Student: How does a binder grip a patch of prolines, methionines and isoleucine that has charged side chains scattered around it?

Tutor: It has to cover the nonpolar surface while finding partners for the polar groups it buries. Our target is pseudoazurin from Campylobacterales, and the binder is a 94-residue miniprotein. All structures here are computed, and every effect on binding comes from calculation rather than experiment.

Student: The target sequence is: MTTKNLLALAFLAACSLAFAKDYEIKMLNKGAEGPMVFEPAFVHIQPGDTITFVATDPTHNARSVVIPAGAEKFQTPQTMMRNKGEKFTIKPNKEGVYVYECIPHTPMGMVGIFQVGKATNAAAINDGIFKQPKAKERLNKYIQQIKK

The starting binder is: DPNEVLYEIIEDEGITYAAIGFRKNLEKVEEILREKVGISDKAAKAIMKFVSENTKSDAEEDIEDDDYRYSVRVVKGGNELVLNVSPKPKSLKD

Computed backbone of the complex, before any changes:
């Protein structure tokens, strides 16, 4: 790789960072909504933005359950992140609605939604995604925040 | 330690929530079910049978005994057992 190629890569990265925004989602044992929550549980971002899951409390994770067509699935490296403050960053570039869960705590309602750009797959998003009553209840609240 | 088993047990509103992360030590998983979660031997054996039968993909099953309902979930990618133990409502009055 030539010196010009390295400078071009550095420049492109800097330009991307200047326009990209990172959205933190805290994984909490207790939040404003009750026990075992993602905060915020709904966020609307644009293509090119990133989401960072933060293990503010340990023993949580984030795994995609429903994603738009052509999107990549995601999961934190472990189903119980052990280190307080540990972070996991994703860059969900495909437009649409992403539904995700905390695997150990889905039964307690620990689920979330983020939307990238337009809600291209809104018709696929309903409480049937989860069988657990608390997860259904919370998901239904977050579905109301999807932007058309 | 690949033989160590990690677990979390929470009780809330009469429901016991357990998450057990493991790699290959299924004997320890069963021990945790009986000794830490405190379920019956019959329920523990049924859950461990379900775990052993579902090593290739995520799976869920509802199991019952006389007193409790067990919502059981196995997660392949993390080798995790997620369990809810709920008391059953008492039967009808006569």

The first round changes the binder's Leu6 to Tyr and Asp58 to Tyr. Is it predicted to become less sticky?

Tutor: Leu6 grazes the target's Arg82, and Asp58 forms a salt bridge with its Arg63. Yes, less sticky, with no reliable pose. Losing the charge pair may matter, but the substitutions cannot be separated.

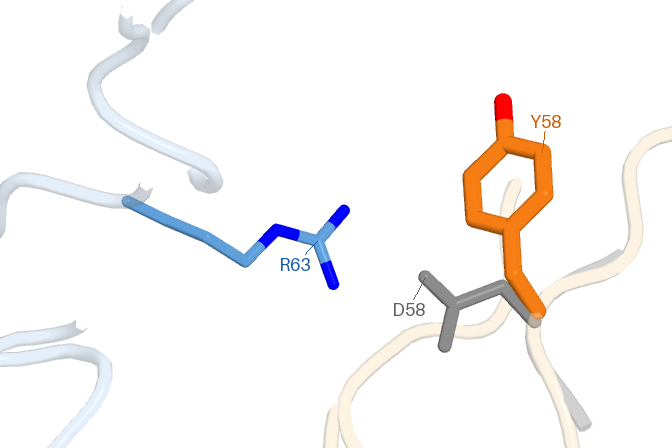
Asp58 to Tyr near target Arg63, overlaid on the earlier pose, with the old side chain gray, the new one orange and target residues blue. The close-ups each come from a single predicted structure, whose polar contacts are dashed; a bond that most other predictions lack is treated as absent in the text.

Student: Is predicted binding better with Glu60 to Arg and Asp62 to Asn?

Tutor: Glu60 rests against the target's Lys131, and Asp62 pairs with its charge. No, far worse, and the model cannot place the binder confidently. Removing acids and adding a positive charge beside lysine is plausibly unfavorable.

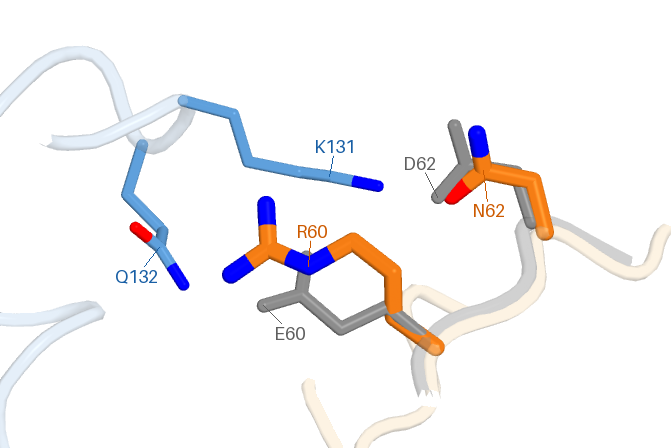
Glu60 to Arg and Asp62 to Asn near target Lys131 and Gln132, overlaid on the earlier pose.

Student: Would Ile20 to Val with Arg73 to Ser be expected to bind less well?

Tutor: Ile20 has no lasting target contact. Arg73 forms a salt bridge with the target's Glu101, though it lies near the like-charged Arg63. Yes, much less well, with no dependable pose. Serine is probably too short, and lacks the charge, to stand in for arginine.

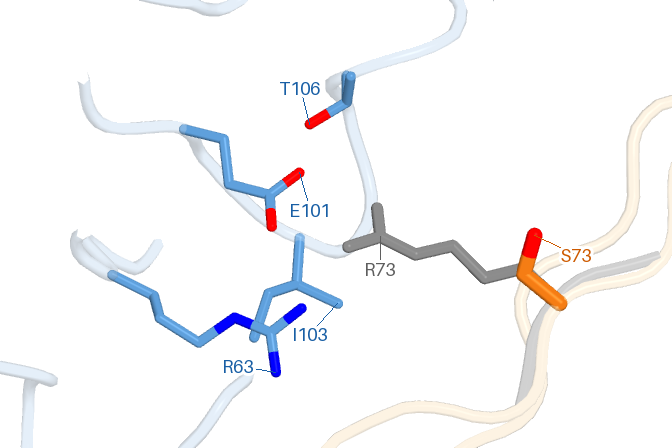
Arg73 to Ser near target Arg63, Glu101, Ile103 and Thr106, overlaid on the earlier pose.

Student: Compare Asp58 to Phe plus Asn84 to Asp with the current lead, still the starting design. Which is predicted to bind more tightly?

Tutor: Asp58 pairs with the target's Arg63, and Asn84 lies against its Pro107. The lead does, and the variant's placement is uncertain. Either the missing salt bridge or a charge beside nonpolar proline could be responsible.

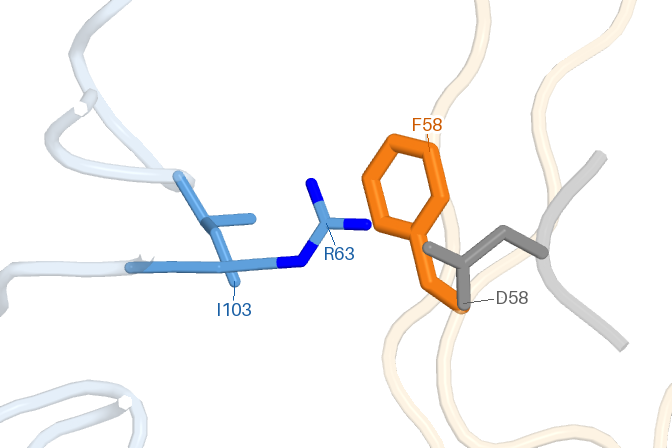
Asp58 to Phe near target Arg63 and Ile103.

Student: With Asp12 to Glu and Ile20 to Val, does predicted stickiness fall?

Tutor: Asp12 just brushes the target's Lys134, and Ile20 has no steady partner. Yes, it falls, and no clear pose emerges. The contacts do not explain why such conservative substitutions hurt.

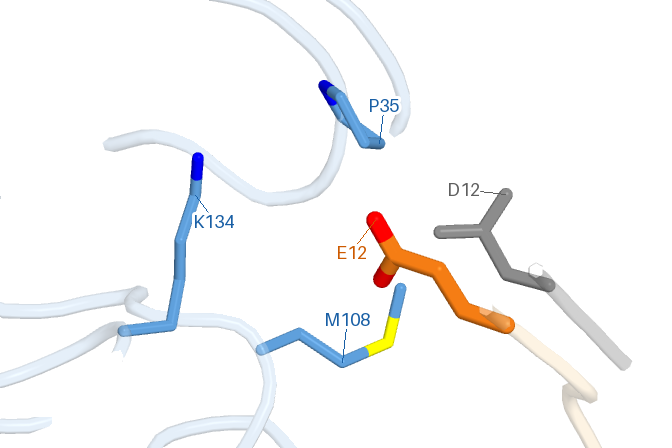
Asp12 to Glu near target Pro35, Met108 and Lys134.

Student: Do Asp12 to Ser and Glu80 to Arg improve predicted binding?

Tutor: Asp12 is barely in reach of the target's Lys134, while Glu80 hydrogen-bonds to its Thr79. No, it is far worse, without a trustworthy pose. Arginine cannot accept a hydrogen bond as glutamate does, which may contribute.

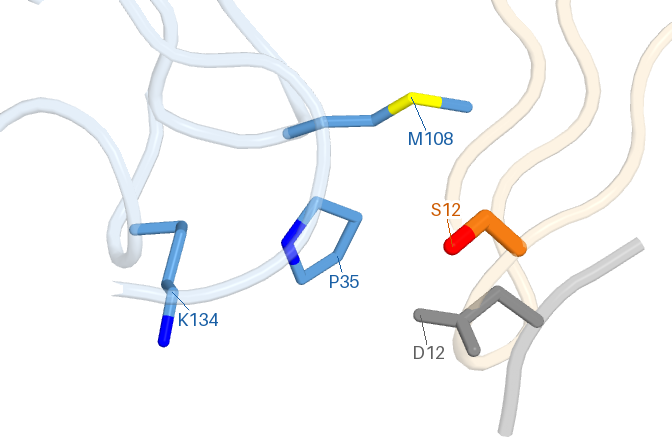
Asp12 to Ser near target Pro35, Met108 and Lys134.

Student: Would Tyr17 to Trp with Asp58 to Ala weaken modelled binding?

Tutor: Tyr17 covers the target's Pro107 and Met108, and Asp58 pairs with its Arg63. Yes, greatly, and the pose is unresolved. The larger ring may not fit, though the acid is also gone.

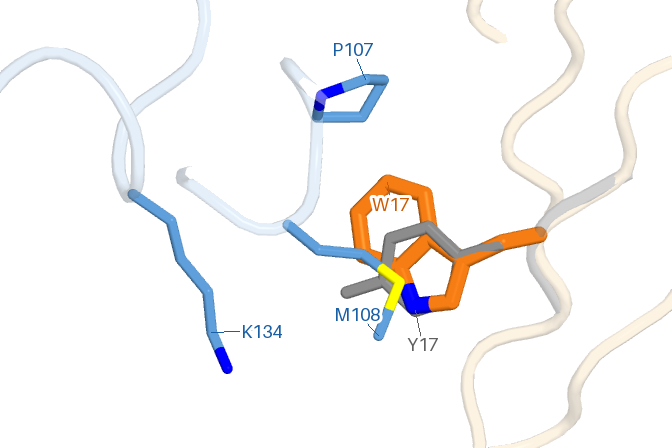
Tyr17 to Trp near target Pro107, Met108 and Lys134, overlaid on the earlier pose.

Student: Which is predicted to hold tighter, the lead or a variant with Glu8 to Gln and Gly21 to His?

Tutor: Glu8 hydrogen-bonds to the target's His105, and Gly21 hardly reaches its Met80. The variant, which becomes the current lead. Gln8 bonds to target Thr59 and His105, while His21 nestles against Thr79 and Met80. The binder shifts, bringing its Leu6 onto Met80 and its Ile10 onto Pro35 and Met36, while its Asp58 loses Arg63. Histidine may fill space that glycine left empty, but neither substitution is tested alone.

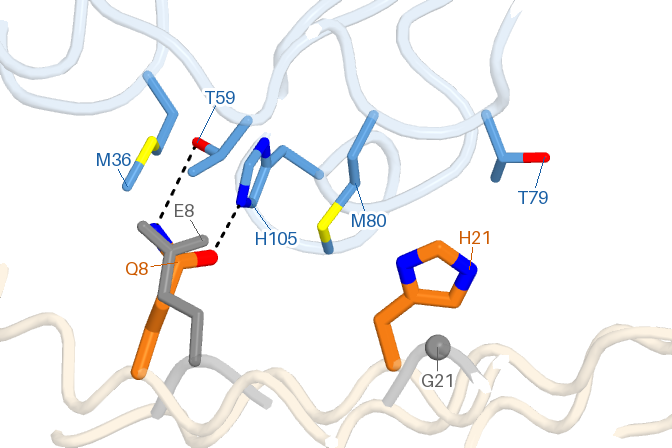
Glu8 to Gln and Gly21 to His near target Thr59, Thr79, Met80 and His105, with the earlier binder overlaid on the new pose.

Student: Do Arg73 to His and Lys76 to Leu make the modelled binder less sticky?

Tutor: Arg73 now pairs with the target's Glu101 and hydrogen-bonds to its Thr106 and Ile103 backbone. Lys76 bonds to the target's Pro77 backbone. Yes, much less sticky, with no settled pose. Histidine probably lacks arginine's reach, and leucine's side chain cannot hydrogen-bond.

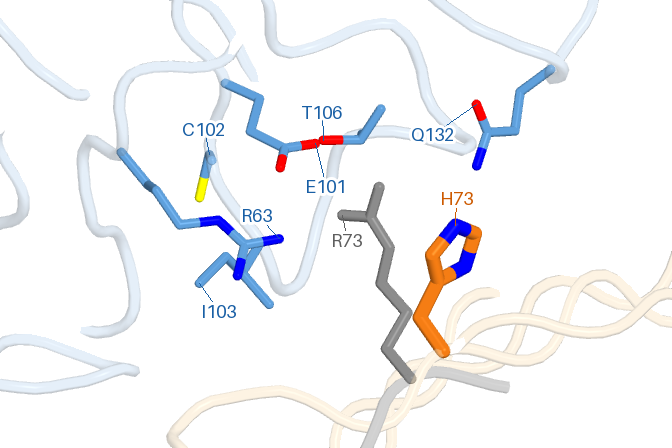
Arg73 to His near target Glu101, Ile103 and Thr106, overlaid on the earlier pose.

Student: Should we expect better binding from Gln8 to Thr and Asp12 to Glu?

Tutor: Gln8 bonds to the target's Thr59 and His105. Asp12 now touches its Pro35 and pairs with its Lys134. No, the prediction is far worse and the placement unreliable. Threonine may be too short to reach those partners.

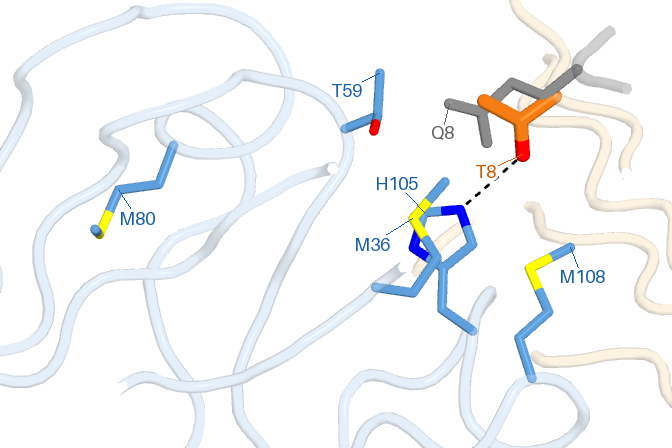
Gln8 to Thr near target Met36, Thr59 and His105.

Student: Would Gln8 to Met with Asp12 to Gly be predicted to bind less well?

Tutor: The same hydrogen bonds and salt bridge are at stake. Yes, far less well, again without a credible pose. Methionine has the length but hydrogen-bonds poorly, and glycine offers no charge; either could matter.

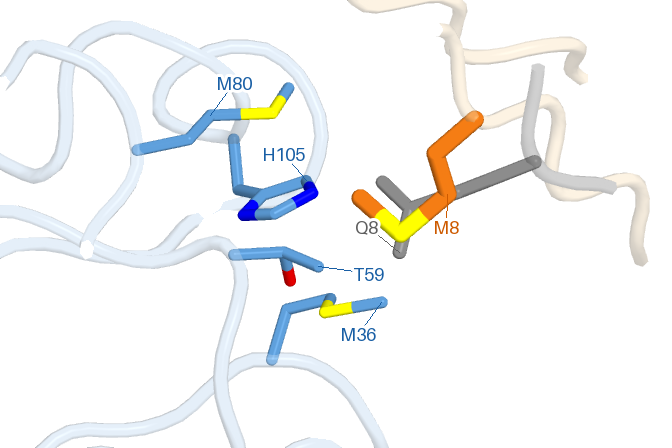
Gln8 to Met near target Met36, Thr59 and His105, overlaid on the earlier pose.

Student: Set Gln8 to Glu plus Gly77 to Ala against the lead. Which binds more tightly in the model?

Tutor: Gln8 bonds to the target's Thr59 and His105, while Gly77 has no consistent contact. The variant, by a wide margin, so it is carried forward. The restored Glu8 keeps those bonds, and Ala77 skims target Gln75, Thr79 and Ile103. The pose shifts: binder Tyr17 meets Pro107, Ala19 meets Pro104, and His21 hydrogen-bonds to Thr79. Binder Ile10 and Asp12 leave Pro35, and Arg23 moves away from the like-charged target Arg82. Better seating may explain the gain, with credit unassigned between the substitutions.

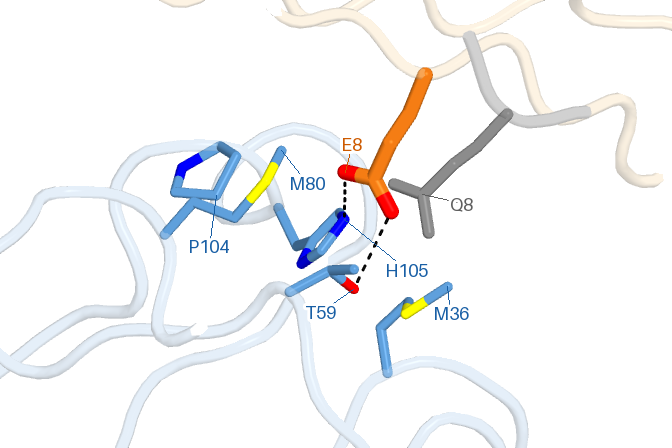
Gln8 to Glu near target Thr59, Pro104 and His105.

Student: With Ile10 to Gln and Asn84 to His, is the binder predicted to lose stickiness?

Tutor: Ile10 sits on the target's Met108. Asn84 bonds to its Pro104 backbone and touches its Pro107. Yes, it is less sticky. Gln10 touches target Met36 and Met108, and His84 adds a bond to the Ile103 backbone, but binder Arg73 loses that backbone and Thr106. Histidine may displace arginine, or polar glutamine may suit the methionines poorly.

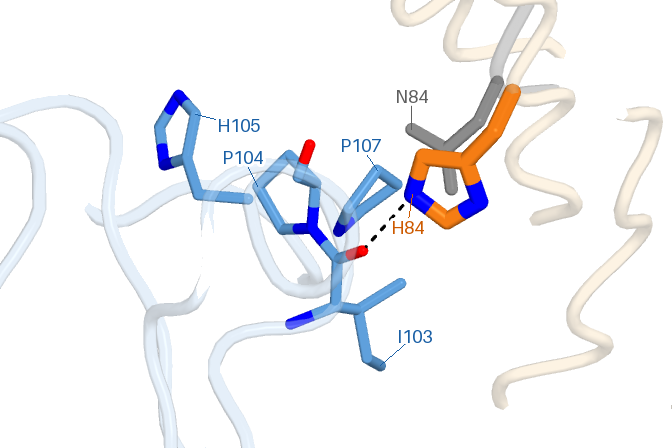
Asn84 to His near target Ile103, Pro104, His105 and Pro107.

Student: Is modelled binding better with Arg73 to His and Asn84 to Val?

Tutor: Arg73 holds the target's Glu101 and Ile103 backbone, and Asn84 its Pro104 backbone. No, far worse, with no convincing pose. Both substitutions probably sacrifice polar anchors.

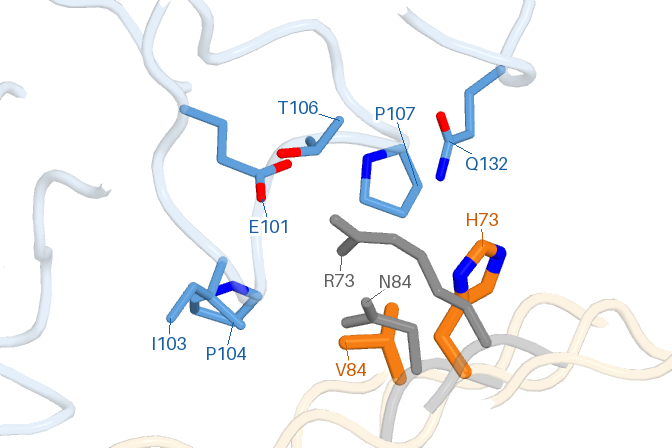
Arg73 to His and Asn84 to Val near target Glu101, Ile103, Pro104 and Pro107.

Student: Would Arg23 to Gln with Glu60 to Tyr be expected to bind less well?

Tutor: Arg23 has no stable contact, while Glu60 touches the target's Lys131 and bonds to its Gln132. No, it would bind better, and it becomes the lead. Gln23 also lacks a steady partner, and Tyr60 lies against Lys131 without the Gln132 bond. An aromatic ring may suit lysine's long side chain, or shedding a positive charge may help.

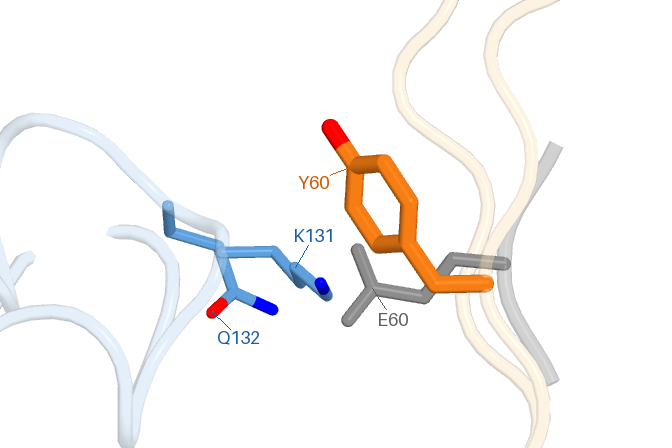
Glu60 to Tyr near target Lys131 and Gln132.

Student: Between the lead and Val75 to Lys plus Ser86 to Gly, which has the tighter predicted binding?

Tutor: Val75 rests on the target's Ile103, and Ser86 grazes its Pro107. The lead, by far. Lys75 still touches Ile103 and pairs with target Glu101, but sits near positive Arg63, while Gly86 has no steady contact. Despite some gains elsewhere, binder Asp12 leaves Met108, Ala19 leaves Pro104, and His21 loses its Thr79 bond. Crowding positive charges may unseat the binder, outweighing the new salt bridge.

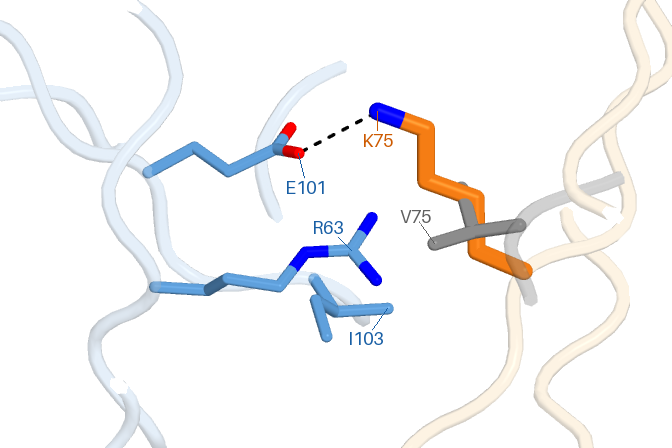
Val75 to Lys near target Arg63, Glu101 and Ile103.

Student: Which design is best overall, and what does this target want?

Tutor: It carries Gly21 to His, Arg23 to Gln, Glu60 to Tyr and Gly77 to Ala. Its interface is confidently modelled, and it is predicted to bind far better than the start: DPNEVLYEIIEDEGITYAAIHFQKNLEKVEEILREKVGISDKAAKAIMKFVSENTKSDAYEDIEDDDYRYSVRVVKAGNELVLNVSPKPKSLKD

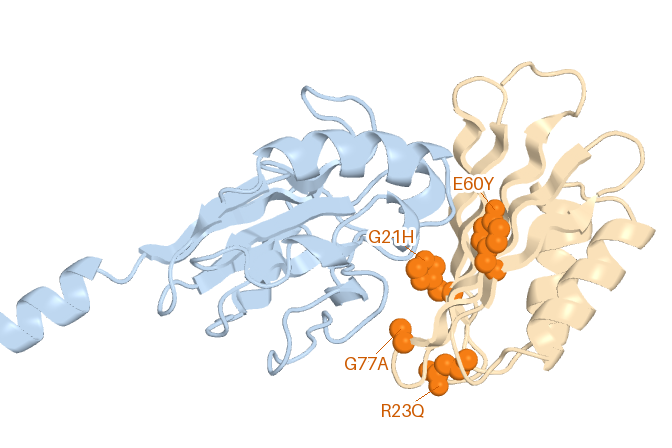
The final complex, with the target pale blue, the binder pale orange and side chains that differ from the start as orange spheres.

Tutor: The predictions favor nonpolar cover from the binder's strands: Leu6 on the target's Met80, Ile10 and Tyr17 on Met108, Tyr17 also on Pro107, Ala19 on Pro104, and Val75 and Val82 on Ile103. Binder Tyr60 supplies a ring against Lys131.

They also favor polar side chains with the right reach: binder Glu8 for the target's His105, His21 and Glu80 for Thr79, Asp58 for Arg63, Arg73 for Glu101 and the Ile103 backbone, and Asn84 for the Pro104 backbone.

They disfavor shortening Arg73, putting threonine or methionine at binder position 8, replacing Asp12 or Asp58, and adding positive charge near the target's Arg63 or Lys131. Because the substitutions come in pairs, each preference remains an inference.